Binder surface and side-chain replacements on deoxycytidine triphosphate deaminase

The binder covers a patch of the target built from a helix near the start of the chain, the loop after it, and the beginning of the next helix. The patch is mixed: leucines and a tryptophan give it greasy ground, while arginines, a glutamate and a serine offer charge and hydrogen bonds. The target is deoxycytidine triphosphate deaminase, possibly one domain of it, and the binder is a 69-residue miniprotein. Every structure and every effect on binding described here is computed; none has been measured.

Target sequence: MIPGAVLERSAIRELLLATPPLVEGWIDLSAQLQPHGFDLTLRDVASFAGPGRVGPGREREVAPTRPLPFEEDGGLTLAPGAYLLTFNEVVRLPLDLMALAWPRSTLLRCGVSVHNAVWDAGYHGRSQALLVVHNPAGFRVVRNAPLVQMVFLRLGRPVAQGYAGRYQGENLTPAGP

Starting binder sequence: ESALYRLLWAKLGELVEEPSQFKKLIEAYEKGKITLNQFVQFMMDMFGAKDKEAVERFLREVIAEAESQ

A model of the two together, with the target as the first chain:
């Protein structure tokens, strides 16, 4: 019998209690722990302040960003455009799990998309994602709001070496990027 | 097995569906890996409880009893 690839609520809960935990820094378990995933919440929003570049091989220049402060009420009204999100949660994937994430449906219903890369097995970091406000009327986000649901998938075999790319260990300090 | 584990098992053991996770939860709290607020939330999830204040009161009472032993 081959177990199912997608972790369900009880399996995720068990890994939240592991050493090291699958996810740290969550705020509200009942709101974030889902039947087949775990929600990530908003920590920071930044606007893009310049161009980036990719070329063949290891050629890459990540676009600079400028933090956008939340208002006194914890909200932030975003004009149409692209923004970099940083989530509250630190994710640490074992060598036998990868992850994907999808925006919560409320964002889509407001004309807002969120896009992320695949999380490779062995990744450890405070993740970021792209938020795009398509709605010409804008969109309001609030600090700590759940934005995406992360889904965890078992690999057919564990990898021998975990993720070792540029973003390993990203944003783990309070001073962040 | 800790005093906290023994007391919680005595009060809740018949309702526990996943004994290994229950034990791991209590150990995580005792080792300081999760806060009391997080401990409360895990308990609510495992037992389907809705009243956070009642669960917190219950846990504080059992913790206090365990510490007196």
């Amino acid at each position: 019998m081959i177990p199912g690839a997608v972790l369900e609520r009880s399996a995720i809960r068990e890994l939240l209690l592991a050493t090291p935990p699958l996810v740290e820094g969550w705020i509200d378990l009942s709101a974030q722990l889902q039947p087949h995933g775990f929600d990530l919440t908003l920590r920071d929003v930044a606007s893009f302040a310049g161009p980036g570049r990719v070329g063949p091989g290891r050629e890459r220049e990540v676009a600079p960003t400028r933090p956008l402060p939340f208002e006194e009420d914890g909200g932030l009204t975003l004009a149409p455009g692209a923004y970099l999100l940083t989530f509250n949660e630190v994710v640490r994937l074992p060598l036998d799990l990868m992850a994907l994430a999808w925006p919560r449906s409320t964002l889509l219903r407001c004309g807002v998309s969120v896009h992320n890369a695949v999380w490779d097995a062995g990744y450890h970091g405070r993740s970021q994602a792209l938020l795009v406000v398509h709605n010409p009327a804008g969109f309001r986000v609030v600090r700590n709001a759940p934005l995406v649901q992360m889904v965890f998938l078992r690999l057919g075999r564990p990898v021998a070496q975990g993720y070792a790319g540029r973003y390993q260990g990203e944003n783990l300090t309070p001073a962040g990027p | 097995e800790s005093a906290l584990y023994r007391l919680l098992w005595a009060k809740l053991g018949e309702l526990v569906e996943e004994p290994s996770q229950f034990k791991k939860l209590i150990e995580a709290y005792e080792k300081g890996k999760i806060t009391l607020n997080q401990f409360v939330q895990f308990m609510m999830d495992m037992f389907g409880a809705k009243d956070k204040e009642a669960v917190e009161r219950f846990l504080r009472e059992v913790i206090a009893e365990a510490e007196s032993q």

In the starting model, the binder's second and third helices, with the loop before each, make the contacts. Phe42 sits centrally, against the target's Arg13, Leu16, Leu17, Trp26 and Leu29. Around it, Glu18 and Gln21 hydrogen-bond to Ser10, Lys24 pairs with Glu14, Leu25 lies on Leu17, Gln41 reaches the backbone of Leu29, and Asp45 forms salt bridges with Arg9 and Arg13. Each candidate below is compared with the parent, meaning the best design so far.

1. The first candidate carries Glu18Ile. It is predicted to bind far worse, and the parent stays. Position 18 lies in the loop between the binder's first two helices, where the glutamate hydrogen-bonds to the target's Ser10. Isoleucine only grazes that serine, and the binder's Gln21 loses its own bond to the Ser10 side chain. The likely reason is that a hydrocarbon side chain cannot replace a hydrogen bond.

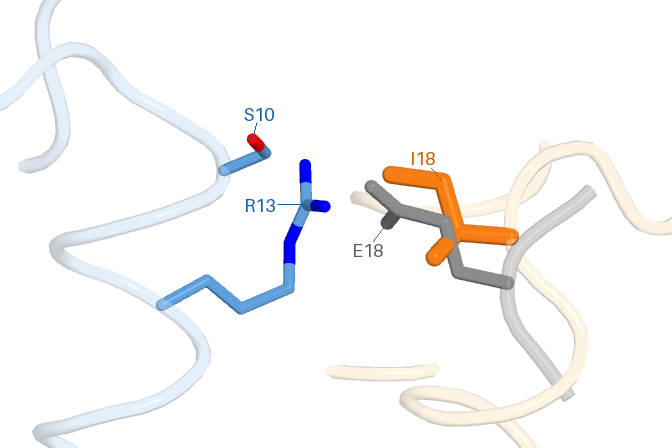
Glu18Ile beside the target's Ser10 and Arg13, with the old side chain in gray, the new one in orange and the target's residues in blue. These views use one predicted model apiece and draw its polar contacts as dashes; the text goes by what most predictions agree on, which may be fewer bonds.

2. Two replacements come together here, Lys24Val and Leu25Tyr. The pair is predicted to bind far worse than the parent, which is kept. Both positions are on the binder's second helix: Lys24 forms a salt bridge with the target's Glu14, and Leu25 rests on Leu17. The model of the new complex is too uncertain for its contacts to be read. Valine has no charge to offer Glu14, which may contribute, but the two changes cannot be separated.

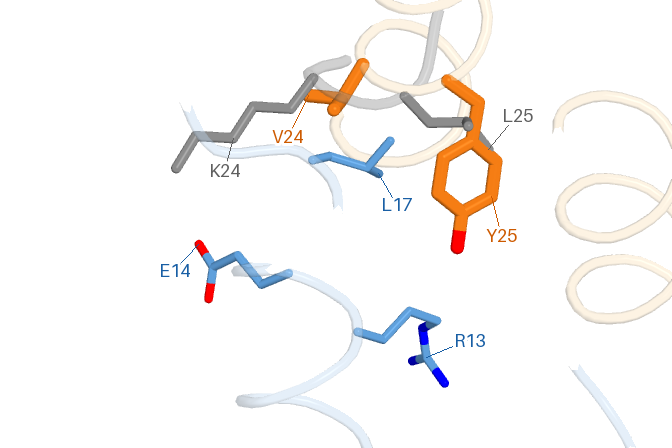
Lys24Val and Leu25Tyr, with the target's Arg13, Glu14 and Leu17.

3. Next is Glu14Ser, on the binder's first helix. The candidate is predicted to bind about as well as the parent, so nothing is carried forward. Neither the glutamate nor the serine keeps a steady contact with the target. That probably explains why exchanging a charged side chain for a small polar one matters so little.

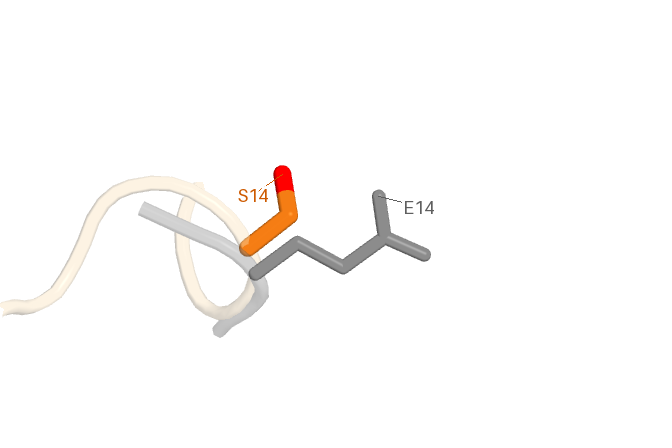
Glu14Ser on the binder's first helix, with no target residue close enough to be drawn.

4. With Gln21Asp, the candidate is predicted to bind far worse, and the parent remains. Gln21, on the second helix, is a busy residue: it hydrogen-bonds to the backbone and side chain of the target's Ser10 and to Arg13, and it lies against Glu14. No reliable placement emerges for the aspartate version. A plausible reason is that aspartate is shorter and brings a negative charge close to the target's own Glu14.

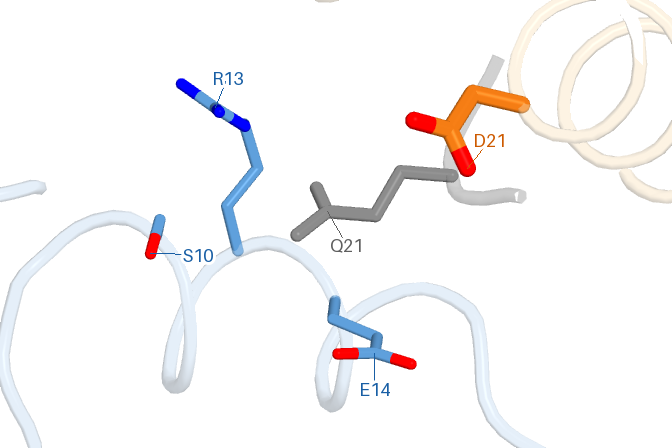
Gln21Asp, with the target's Ser10, Arg13 and Glu14.

5. This candidate combines Leu25Met and Met46Leu. Its predicted binding is far worse than that of the parent, which stays in place. In the parent, Leu25 rests on the target's Leu17, and Met46, on the binder's third helix, lies along Arg13. Both replacements exchange one hydrophobic side chain for another of similar size, yet the complex is no longer modelled with confidence. The contacts do not explain so large a drop, nor do they show which change matters more.

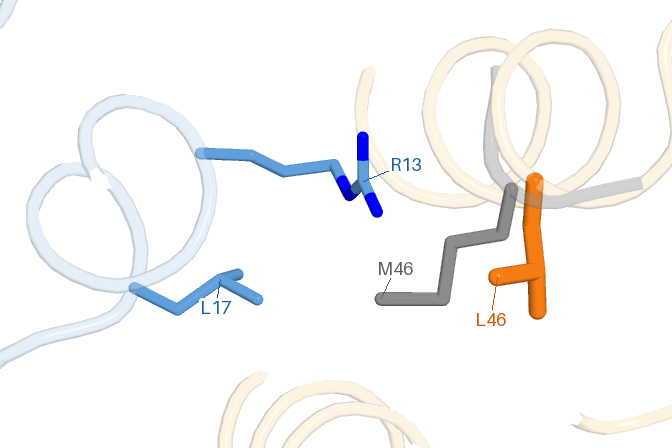
Met46Leu laid onto the parent's pose, with the target's Arg13 and Leu17.

6. Glu18Lys and Met46Phe are made together. Again the candidate is predicted to bind far worse, and the parent is retained. Glu18 holds the target's Ser10 by a hydrogen bond, while Met46 covers part of Arg13. The new pose is too doubtful to show what replaces these contacts. Lysine reverses the charge at position 18, in a region where the target already has the positive Arg13, and this may be part of the trouble; the share of Met46Phe is unknown.

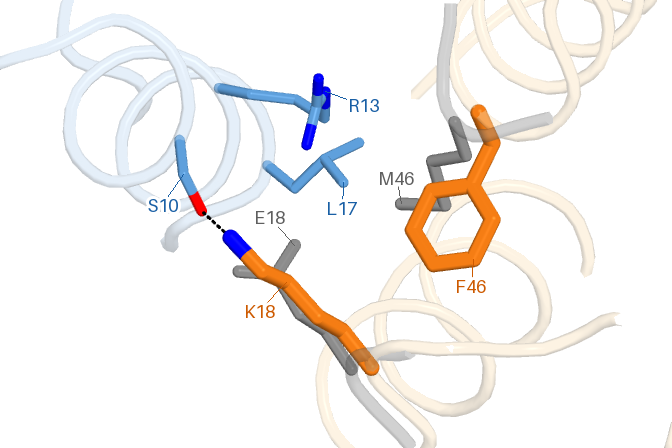
Glu18Lys and Met46Phe, with the target's Ser10, Arg13 and Leu17.

7. Asp45Ile, on the third helix, is the single replacement here. The candidate is predicted to bind worse, so the parent does not change. Asp45 forms salt bridges with the target's Arg9 and Arg13; isoleucine gives these up and leans on Leu29 instead. Elsewhere, the binder's Gln38 gains a hydrogen bond to the backbone of Trp26, but Glu18 and Gln21 lose theirs to Ser10. It seems that one small greasy contact does not repay the lost charge pairing.

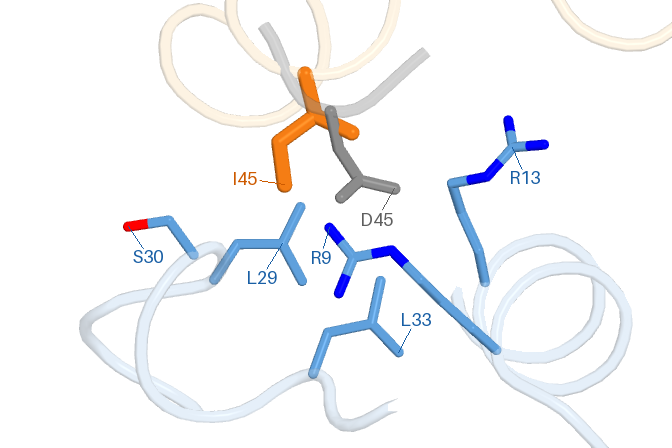
Asp45Ile, with the target's Arg9, Arg13, Leu29, Ser30 and Leu33.

8. In this candidate the replacement is Glu18Asn. It is predicted to bind far worse than the parent, which is kept. The glutamate's hydrogen bond to the target's Ser10 disappears, and asparagine finds no steady partner of its own. The binder's Met46 also comes away from Arg13. Asparagine is polar but shorter than glutamate and uncharged, so it may simply fail to reach.

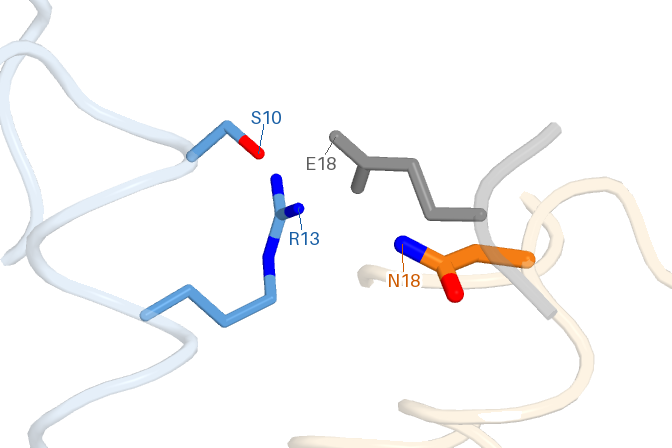
Glu18Asn, with the target's Ser10 and Arg13.

9. Position 45 changes again, this time as Asp45Tyr. Predicted binding is about the same as the parent's, and the parent stays. The salt bridges to the target's Arg9 and Arg13 are gone, but the tyrosine spreads over Arg13, Leu29 and Leu33. As with isoleucine, Gln38 gains a bond to the backbone of Trp26 while Glu18 and Gln21 let go of Ser10. The large aromatic ring perhaps offsets the missing charge through its broader contact.

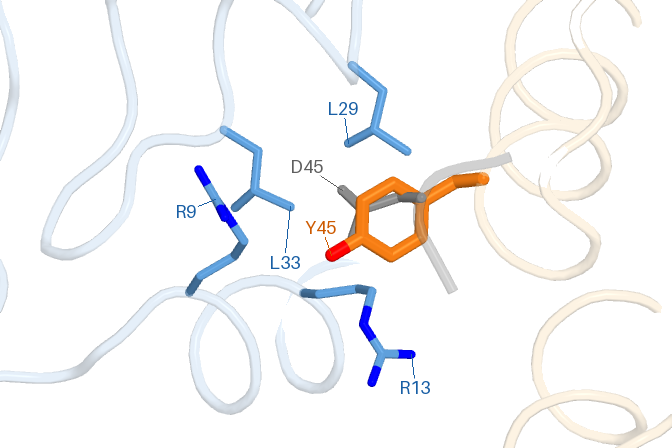
Asp45Tyr, with the target's Arg9, Arg13, Leu29 and Leu33.

10. Lys24Arg and Lys31Glu arrive together on the second helix. This candidate is predicted to bind better, and it becomes the new parent. Lys24 pairs with the target's Glu14; Arg24 instead hydrogen-bonds to the backbone of Leu17. Residue 31 has no steady contact with the target before or after. Arginine has more hydrogen-bonding groups than lysine, which may help, but with no separate test the gain belongs to the pair.

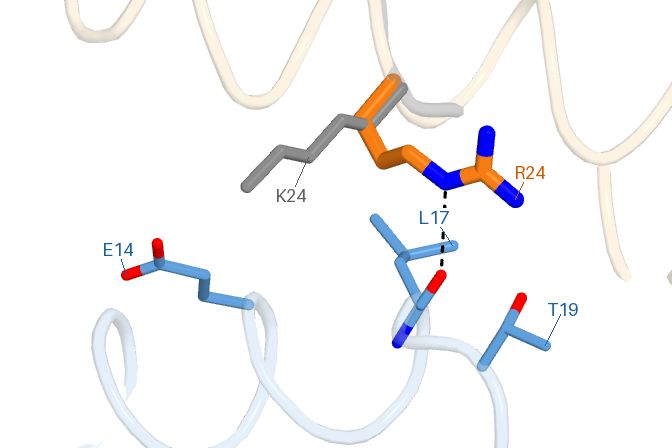
Lys24Arg, with the target's Glu14, Leu17 and Thr19.

11. The replacements are Leu25Lys and Phe42Tyr. Together they are predicted to bind far worse, leaving the parent as it is. Leu25 rests on the target's Leu17, and Phe42 fills the greasy centre formed by Leu16, Leu17, Trp26 and Leu29, beside Arg13. No trustworthy pose is found for the double change. Placing a charged lysine against a leucine is a probable cost, though the tyrosine's added hydroxyl could matter too.

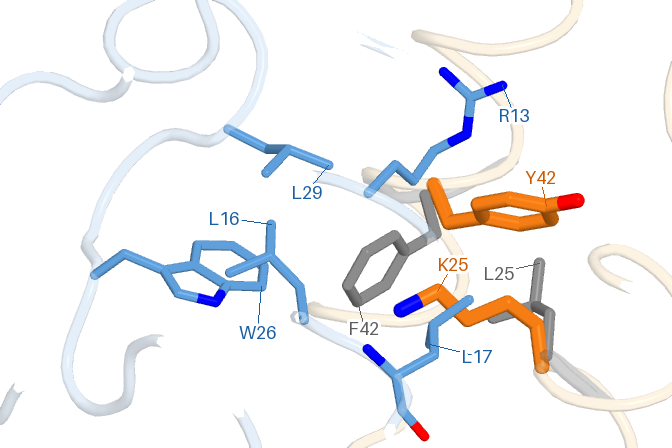
Leu25Lys and Phe42Tyr laid onto the parent's pose, with the target's Arg13, Leu16, Leu17, Trp26 and Leu29.

12. Phe42Gln tests position 42 alone. The candidate is predicted to bind far worse, and the parent is unchanged. Phenylalanine touches five target residues here, more than any other binder side chain, and with glutamine the model loses confidence in the complex altogether. The likely reason is that a polar, non-aromatic side chain is a poor filling for a mostly hydrophobic pocket.

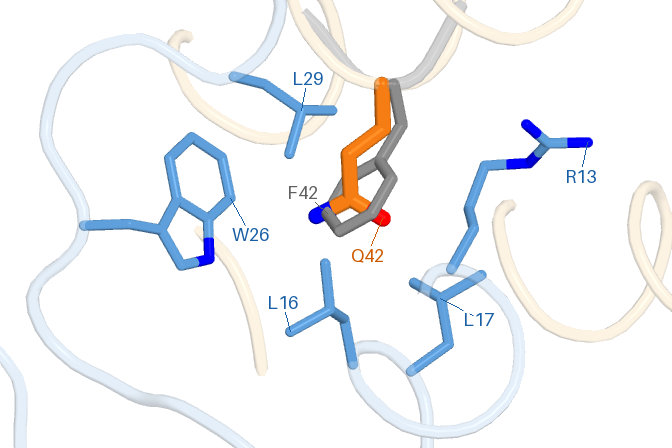
Phe42Gln laid onto the parent's pose, with the target's Arg13, Leu16, Leu17, Trp26 and Leu29.

13. Ala28Leu is the next replacement, also on the second helix. It is predicted to bind better, and the candidate is carried forward as the parent. Alanine hardly meets the target's Leu17, whereas leucine lies firmly against it, and Gln21 now touches Leu17 as well. The binder's Lys33 loses its hydrogen bond to Thr19. The added hydrophobic contact apparently outweighs that loss.

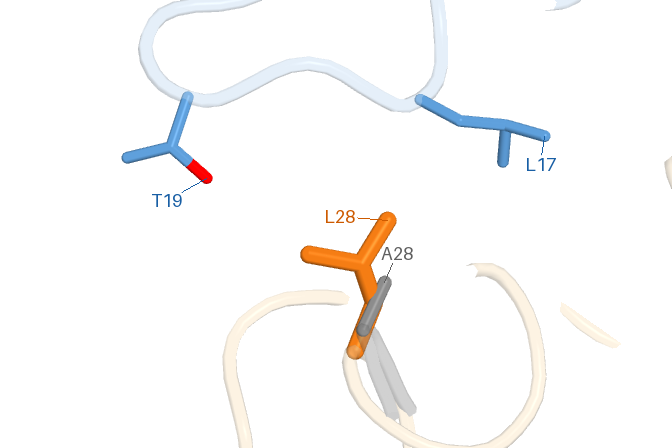
Ala28Leu, with the target's Leu17 and Thr19.

14. For Gln41Lys, on the third helix, predicted binding is worse, and the parent holds its place. Gln41 lies against the target's Trp26 and hydrogen-bonds to the backbone of Leu29. Lysine keeps the tryptophan contact but not the hydrogen bond. Gln21 gains contact with Arg13, evidently too little to compensate. The missing bond to Leu29 is the most likely cause.

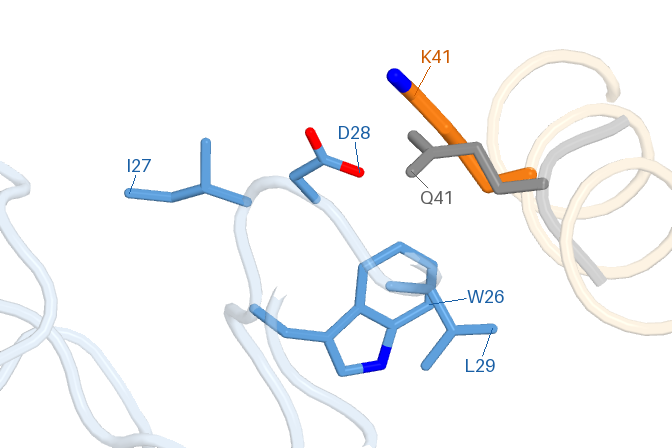
Gln41Lys, with the target's Trp26, Ile27, Asp28 and Leu29.

15. Leu28Met and Gln41Ile are combined in this candidate. It is predicted to bind far worse, so the parent is kept. Leu28 rests on the target's Leu17, and Gln41 touches Trp26 while bonding to the backbone of Leu29. The new complex cannot be placed with confidence. Isoleucine has no side-chain group for a hydrogen bond, which may well hurt, but the effect of methionine at 28 is not isolated.

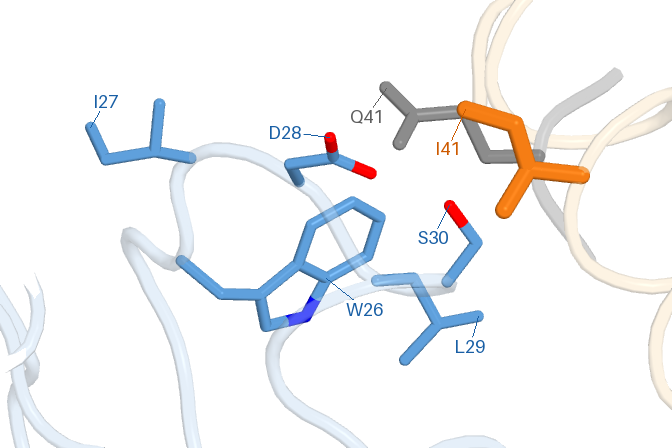
Gln41Ile, with the target's Trp26, Ile27, Asp28, Leu29 and Ser30.

16. Asp45Glu is made on its own. The candidate is predicted to bind better and replaces the parent. Like aspartate, glutamate forms salt bridges with the target's Arg9 and Arg13. It also touches Leu29, Ser30 and Leu33, and residue 45 makes a hydrogen bond to Ser30 through its own backbone. Gln21 gains contact with Arg13. A slightly longer side chain with the same charge probably allows the extra contact without giving up the pairing.

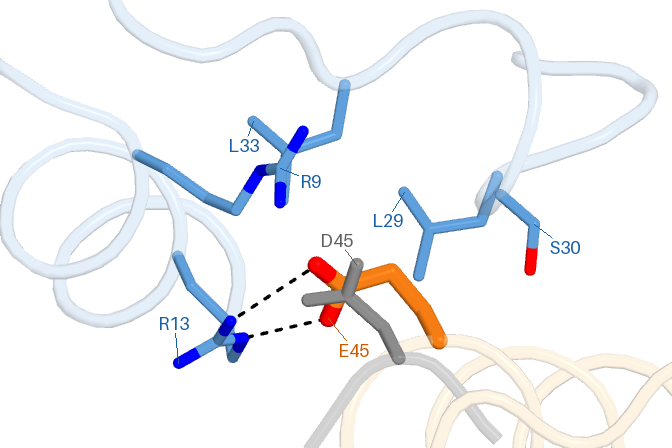
Asp45Glu, with the target's Arg9, Arg13, Leu29, Ser30 and Leu33.

The candidate with Asp45Glu is the best overall. It combines Lys24Arg, Lys31Glu, Ala28Leu and Asp45Glu, and is predicted to bind far better than the starting design, with a confidently modelled interface.

Final binder sequence: ESALYRLLWAKLGELVEEPSQFKRLIELYEEGKITLNQFVQFMMEMFGAKDKEAVERFLREVIAEAESQ

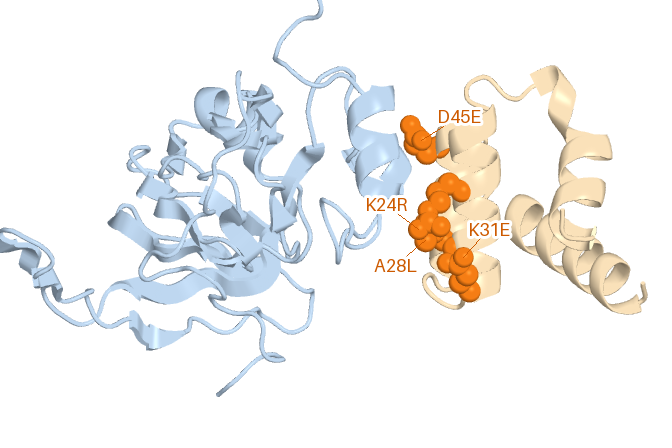
The whole final complex, with the target in pale blue, the binder in pale orange and the side chains that differ from the start as orange spheres.

What this target wants from a binder

The predictions favor a greasy core ringed by well-matched polar contacts. At the centre, position 42 needs phenylalanine against Leu16, Leu17, Trp26 and Leu29; glutamine fails there alone, and tyrosine fails only in company with another change. Leucine at 28 adds useful cover over Leu17. Leucine at 25 and methionine at 46 are best left alone for now, since every candidate that alters them does far worse, though always as part of a pair.

Around the core, position 18 favors glutamate facing Ser10: isoleucine and asparagine each fail alone, and lysine fails in a pair. Glutamine suits position 21, where aspartate does badly, and position 41, where losing the bond to the backbone of Leu29 appears costly. Position 45 favors a negative charge opposite Arg9 and Arg13, with glutamate ahead of aspartate; tyrosine roughly matches aspartate, and isoleucine falls short. Arginine at 24 looks promising, but its benefit is not separated from that of Lys31Glu. Position 14, away from the contacts, tolerates serine.

The things to avoid are greasy or shortened side chains where Ser10 needs a hydrogen-bonding partner, polar ones in the central pocket, and the loss of charge opposite the arginines unless broad contact replaces it.